# Shaping a minibinder for a DUF4325 domain

How does a small helical protein hold a surface that is greasy in one place and charged right beside it? That is the problem posed by this DUF4325 domain-containing protein from Methanosarcinales. The site mixes phenylalanines and valines with arginines, serines and exposed backbone, so a binder must cover hydrocarbon without stranding polar groups. All structures and outcomes here are computed, and none has been measured.

Target sequence: MNTLNEKVIRAIRIADHVFRHLAFRESADDLFSYISSLEESDVIIDFSGVESITRSFAHQYLKNKDMSKKRIIERNIPSNVIQMFELVKKQKSERVRIDAEPIEVVDVVCSF

Starting binder, 68 residues: SLLPILLRFFDALDGEGYSEREARYFARAFASHPELLPYLERLKSARTAEEKESIFRQAVEAAERLDQ

Predicted starting complex, target first:
Amino acid sequence: MNTLNEKVIRAIRIADHVFRHLAFRESADDLFSYISSLEESDVIIDFSGVESITRSFAHQYLKNKDMSKKRIIERNIPSNVIQMFELVKKQKSERVRIDAEPIEVVDVVCSF
Amino acid sequence: SLLPILLRFFDALDGEGYSEREARYFARAFASHPELLPYLERLKSARTAEEKESIFRQAVEAAERLDQ
């Protein structure tokens, strides 16, 4: 048996590390950059305290998890997060964002 | 409730897109709650992910106060 001392499991409470509202894809990128910097090979991501998740965060999180070299173990995932993960997994690749719309929505709100 | 509207708005801005119906919905929601407009203006000038995240957190807290 060769259990090296360096293989300690690291736990991350995502609501503390990121926020209770998981909104930005860049936050998912930052989370997995941090995870990749860890010495541990196994990482527990604890979803306790997460209140909401956006499609953008969920999509990026799942992509980064698939690319990660760490073994990711997820705990305490709220049902709304599970539902968003399942939605993103079923989303067709043909859906495309329209790059001009974020700026136009803000301009429209300001014109009211 | 304002919080779901705000979360969908920021999700759309992060590049997922939105329909014309959603744009009108956002426009009416923000017109009815001008307290949130300063966060939208700050978001327009934000240049880094850190700045956008800070604005988002503050907007969420404001929306939660308004929903009470």
């Amino acid at each position: 048996m060769n259990t090296l001392n360096e293989k300690v499991i690291r736990a991350i409470r995502i609501a503390d590390h990121v926020f209770r509202h998981l909104a930005f894809r860049e936050s998912a990128d930052d989370l997995f950059s941090y995870i990749s910097s860890l010495e541990e090979s196994d990482v527990i991501i604890d979803f306790s305290g997460v209140e909401s998740i956006t499609r953008s965060f969920a999509h990026q999180y799942l992509k980064n998890k698939d690319m990660s070299k760490k073994r990711i173990i997820e705990r305490n995932i709220p049902s709304n997060v599970i539902q968003m993960f399942e939605l993103v997994k079923k989303q067709k690749s043909e859906r495309v964002r329209i790059d001009a719309e974020p700026i136009e929505v803000v301009d429209v709100v300001c014109s009211f | 409730s304002l919080l779901p509207i705000l979360l969908r708005f920021f999700d759309a801005l992060d590049g997922e897109g939105y329909s014309e119906r959603e744009a009108r919905y956002f426009a009416r929601a923000f017109a009815s709650h001008p307290e949130l407009l300063p966060y939208l203006e700050r978001l327009k000038s934000a240049r880094t992910a850190e700045e956008k995240e800070s604005i988002f957190r503050q907007a969420v807290e404001a929306a939660e106060r308004l929903d009470q």

A script picks the edits, applying each set to the running best, which is initially the starting binder.

## Design 1: A23L, F56I, R57V

Predicted affinity is about the same with A23L, F56I and R57V. Binder position 23 trades target V105 for V108, I56 keeps only F24 of its former partners, and V57 cannot make arginine's hydrogen bond to the target's V18 backbone. The binder repositions and reaches target I103 and C110, which may compensate. The running best is unchanged.

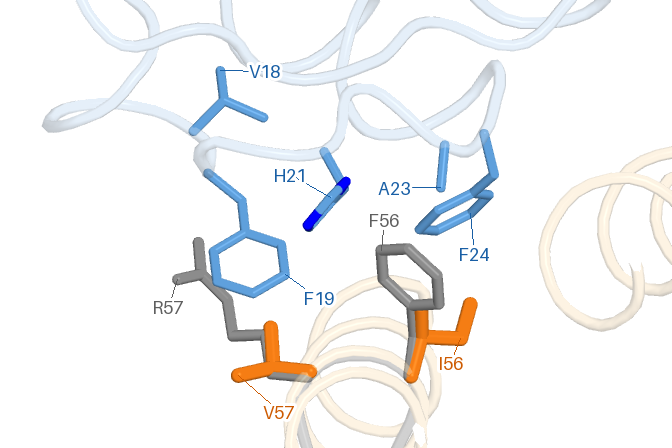
F56I and R57V near target V18, F19, H21 and F24, with old side chains gray, new ones orange and target residues blue. The close-ups each come from a single predicted structure, whose polar contacts are dashed; some don't hold up in repeat predictions, and the text doesn't count them.

## Design 2: L13E, F26V

L13E with F26V leaves the modelled interaction roughly level and is not kept. Neither residue at binder position 13 engages the target consistently. As the binder shifts, positions 26 and 18 both lose target V105, at no evident cost.

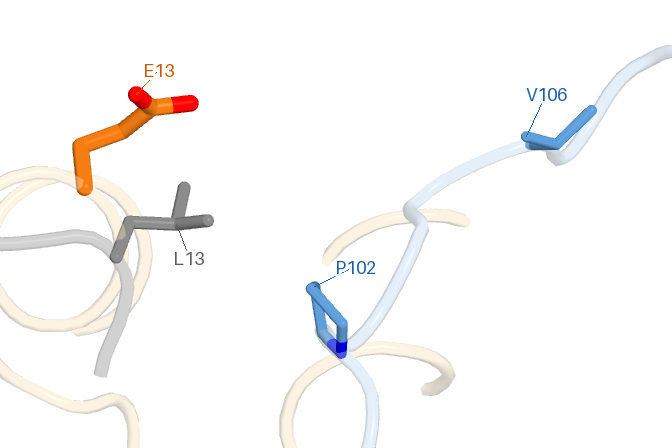
L13E near target P102 and V106.

## Design 3: D11A, L13A, E16R

D11A, L13A and E16R come out behind in the prediction, with no reliable placement. Alanine cannot reproduce binder D11's hydrogen bonds to target R55 and S56, while R16 puts a positive charge where glutamate paired with target R25. Either could explain the drop.

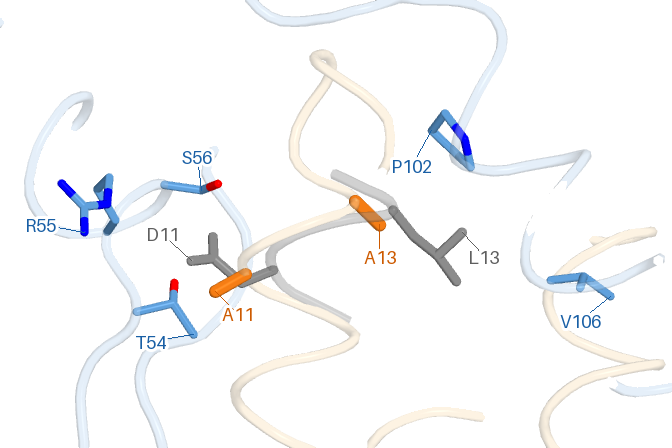
D11A and L13A, overlaid on the earlier pose, near target T54, R55, S56 and V106.

## Design 4: L3T, D11F, L13E

The combination of L3T, D11F and L13E is predicted to diminish binding, and its position on the target is uncertain. Binder L3 had rested against target H21. D11 is a likelier culprit, since phenylalanine, like alanine, has no side-chain oxygen to accept hydrogen bonds.

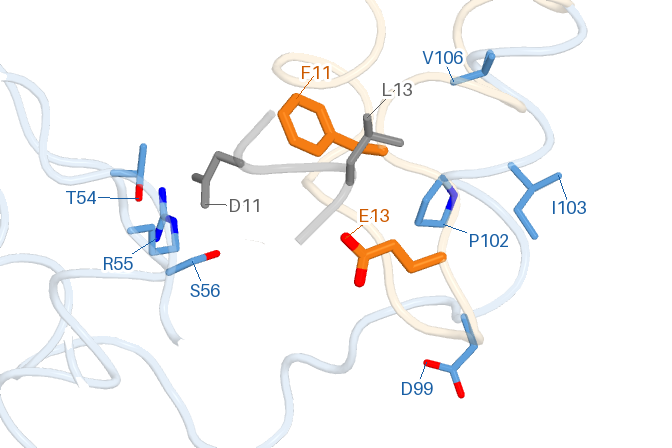
D11F and L13E, superimposed on the earlier pose, near target T54, R55, S56 and V106.

## Design 5: G15K, F30N, K52R

With G15K, F30N and K52R, predicted affinity is lower, and no trustworthy complex emerges. The original residues made little contact, so the cause is unclear. Binder K15 might be repelled by nearby target R25.

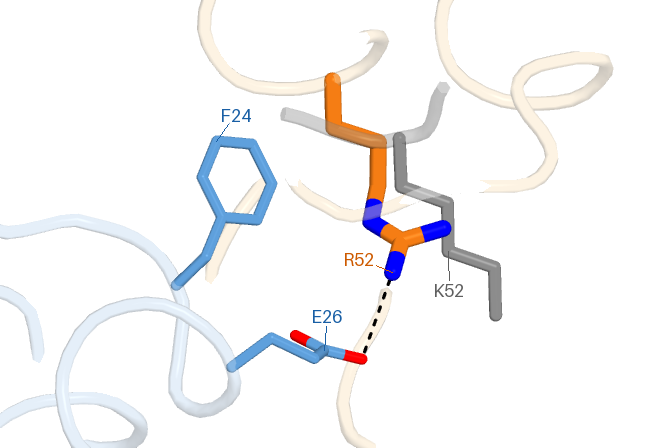
K52R beside target F24 and E26.

## Design 6: L7M

L7M alone makes the modelled interaction stronger. Binder L7 only grazed target H21, S52 and T54, whereas methionine settles against H21, S52 and I53. Its long, flexible side chain probably fits this recess better than branched leucine. The binder adjusts, its E16 leaves target R55, and this becomes the running best.

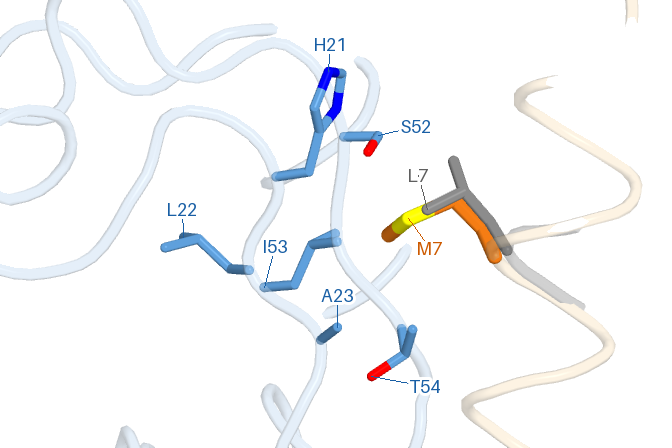
L7M among target H21, S52, I53 and T54.

## Design 7: M7T, F30T, L40Y

M7T, F30T and L40Y fall far behind in the prediction, leaving the binding geometry unresolved. Short, polar threonines replace binder M7 and F30, the latter having come to lie against target V109. Lost hydrophobic coverage is plausible, though the bulkier Y40 may contribute.

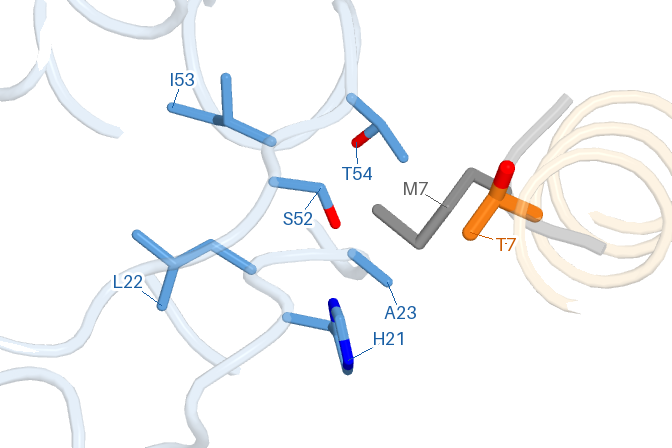
M7T, overlaid on the earlier pose, near target H21, S52 and I53.

## Design 8: L3I, A49N

Predicted affinity is much higher with L3I and A49N, and both carry forward. Binder N49 keeps alanine's contact with target E26 and adds an amide hydrogen bond to S27. Binder K52 also closes against target F24, while I3 loosens from H21. The new bond is an appealing explanation, but neither edit is tested alone.

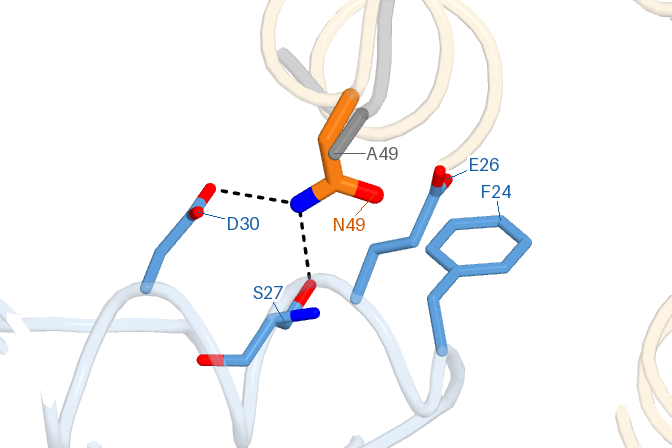
A49N near target F24, E26, S27 and D30, with the old binder fitted to the new pose.

## Design 9: D14N, R57M

The modelled interaction gets much weaker with D14N and R57M. Binder N14 remains hydrogen bonded around target A23 and R25, but offers that arginine no negative charge. M57 keeps target F19 while forfeiting the V18 backbone bond, and binder N49 loses target S27. These polar losses may add up.

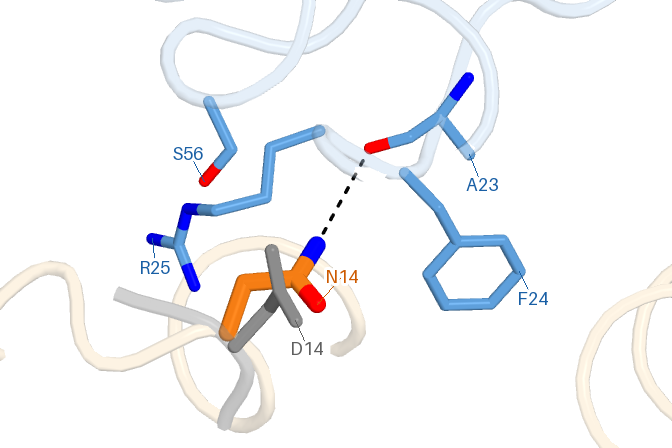
D14N near target A23, F24, R25 and S56, with the old binder fitted to the new pose.

## Design 10: G15N, E16G, Y18S

G15N, E16G and Y18S are together predicted to boost binding. Where glycine just brushed target R25, binder N15 hydrogen bonds to R25 and S56. Binder E16 and Y18 had drifted out of contact, and their smaller replacements may let the loop approach, since S18 now forms a backbone-to-backbone hydrogen bond with target I103. All three join the running best.

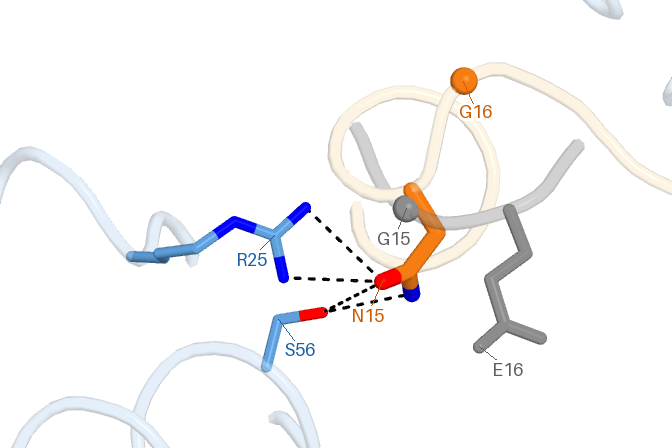
E16G and G15N near target R25 and S56, with the old binder fitted to the new pose.

## Design 11: F56L

F56L makes no clear difference to predicted affinity and is not adopted. Leucine retains target F19 and F24 but gives up H21 and A23, which binder M7 now reaches in the latter case. An aromatic ring seems optional here.

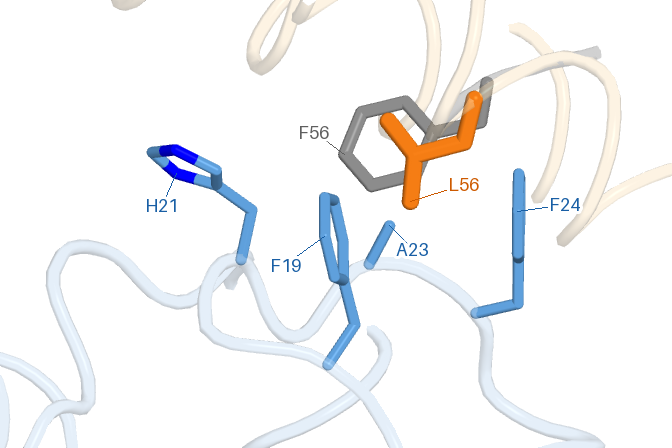
F56L facing target F19, H21, A23 and F24.

## Design 12: D14N, L40F

D14N paired with L40F comes out behind in the prediction. The running best has a salt bridge from binder D14 to target R25, which neutral asparagine cannot preserve. F40 finds no lasting partner, and the repositioned binder loses contacts with target V105 and V109. Either edit could be responsible.

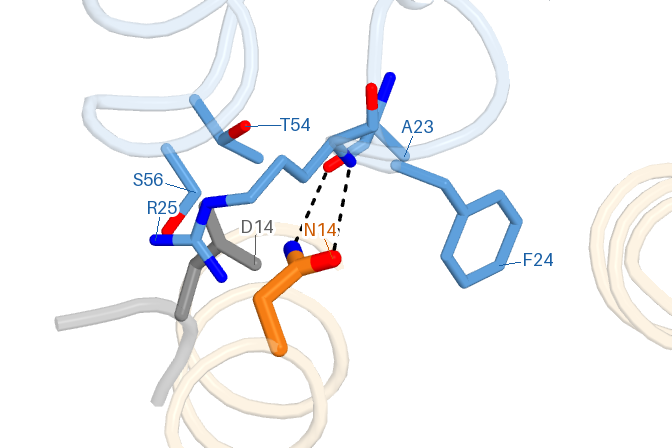
D14N near target A23, F24, R25 and S56.

## Design 13: I55V, Q58E

The modelled interaction holds about steady with I55V and Q58E. Neither binder position engages the target before or after, consistent with the flat result. The running best stands.

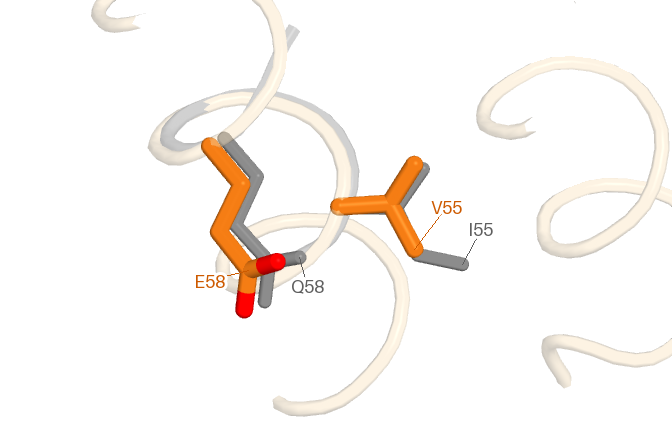
I55V and Q58E, with no target residue close enough to draw.

## Design 14: L37M, E41D

L37M and E41D finish about even in the prediction and are set aside. Binder M37 loses a faint touch on target V109, and the shorter D41 no longer reaches C110. Binder L40 picks up both, perhaps offsetting the loss.

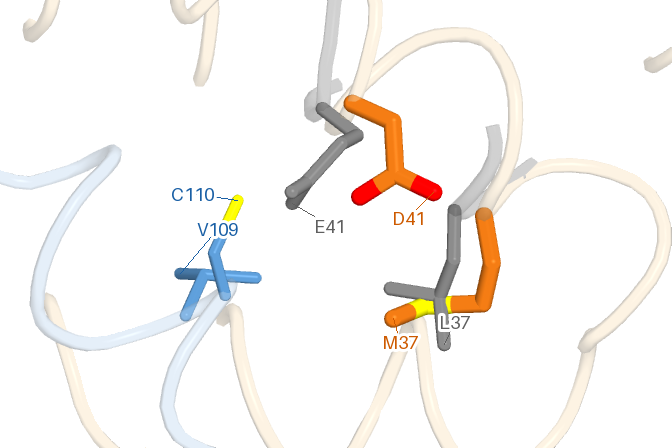
E41D and L37M near target V109 and C110.

## Design 15: D14Y, G17M, K52N

Predicted affinity is far lower with D14Y, G17M and K52N. Binder Y14 hydrogen bonds to target R25 but cannot form the salt bridge. M17 only skims target I103, N52 retreats from F24, and the displaced binder sheds contacts with V105 and V109. Once more, removing D14's charge accompanies a decline.

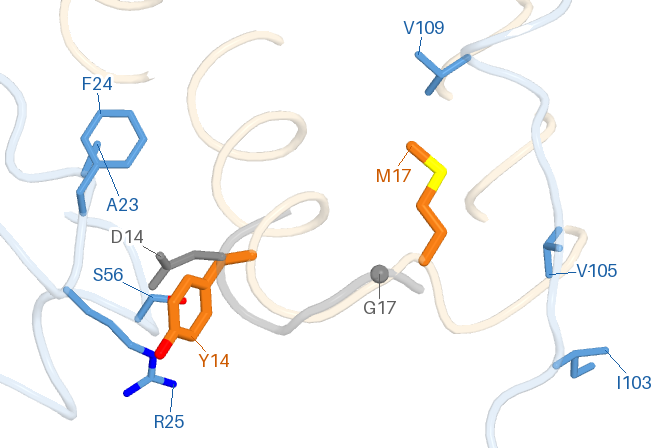
D14Y and G17M near target F24, R25, S56 and I103.

## Design 16: S18T, K44Y, E64H

The modelled interaction gets weaker with S18T, K44Y and E64H. Binder T18 loses the backbone bond to target I103, Y44 leaves V106 and C110, and H64 reduces a salt bridge with R20 to a hydrogen bond. Each edit gives something up, so none can be singled out.

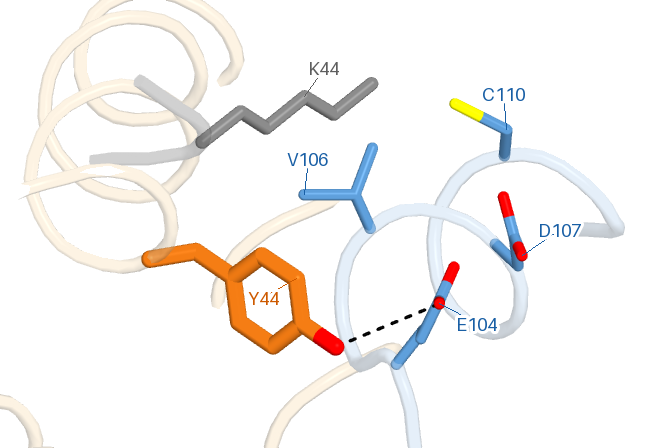
K44Y near target E104, V106, D107 and C110.

## Design 17: S45R, F56L

S45R with F56L is predicted to leave binding much as it was, so neither is retained. Binder position 45 stays clear of the target, and L56 again covers target F19 and F24, which apparently suffices.

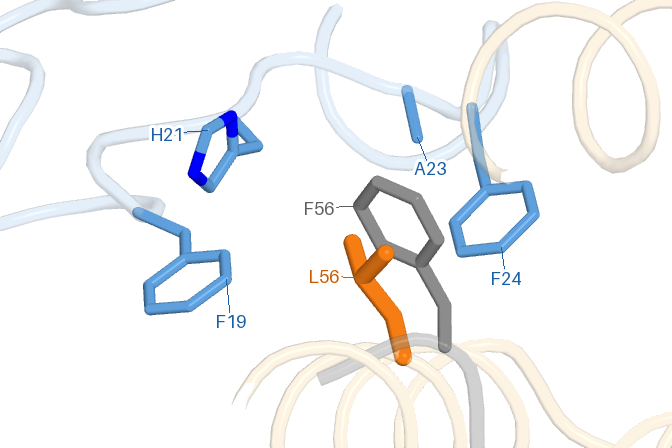
F56L beside target F19, H21, A23 and F24.

## Design 18: R8L, L37H

Predicted affinity hardly moves with R8L and L37H. Binder position 8 remains out of contact. H37 gains target F112 while binder A27 loses it, possibly an even exchange. The running best stays.

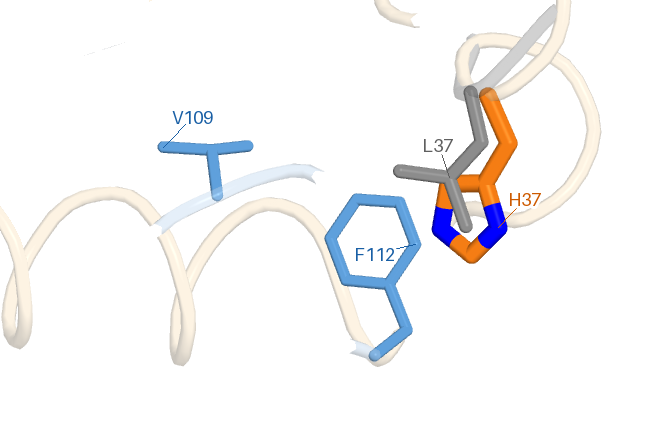
L37H near target V109 and F112.

## Design 19: R8L, L13M

R8L and L13M come out level in the prediction and are not kept. Binder L8 again has no partner, and M13 loses leucine's contact with target V105, suggesting that contact is dispensable.

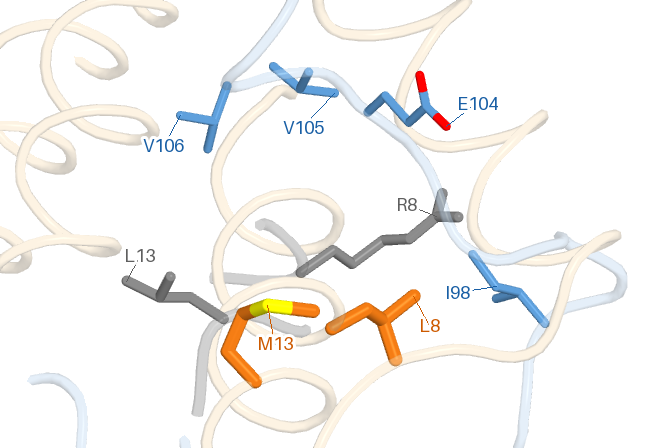
L13M and R8L, with target I98, E104, V105 and V106.

## What this target wants

Design 10 is the overall best, carrying L3I, L7M, G15N, E16G, Y18S and A49N. Its predicted affinity is far higher than the starting binder's, and its interface is modelled confidently.

Final binder: SLIPILMRFFDALDNGGSSEREARYFARAFASHPELLPYLERLKSARTNEEKESIFRQAVEAAERLDQ

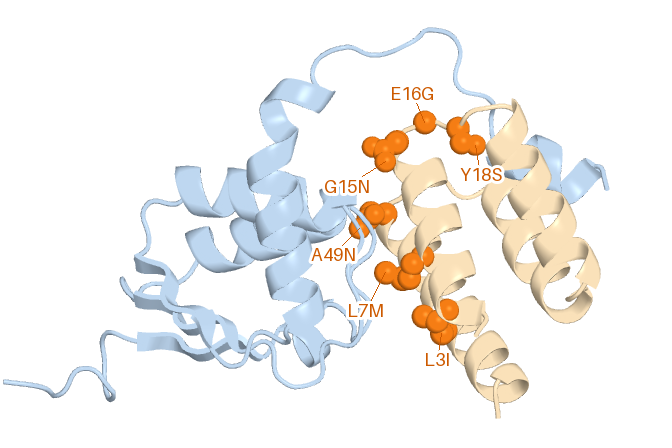
The final complex, with the target pale blue, the binder pale orange and side chains that differ from the start as orange spheres.

The predictions favor a polar cluster around target R25 and S56, with aspartates at binder positions 11 and 14 and asparagine at 15. They also favor binder N49 bonding to target S27, and a loop with small residues at 16 and 18 that meets the target's I103 backbone. These preferences are inferred from combined edits.

The clearest individual gain is flexible methionine at binder position 7, against target H21, S52 and I53. Binder position 56 suits a hydrophobic residue, phenylalanine or leucine, over target F19 and F24, while binder F9, A27 and F30 cover the valine-rich stretch around target V109.

The predictions argue against neutralizing binder D11 or D14, putting short polar residues at both 7 and 30, or adding positive charge near target R25. Edits at binder positions away from the interface, such as 8, 45, 55 and 58, offer little.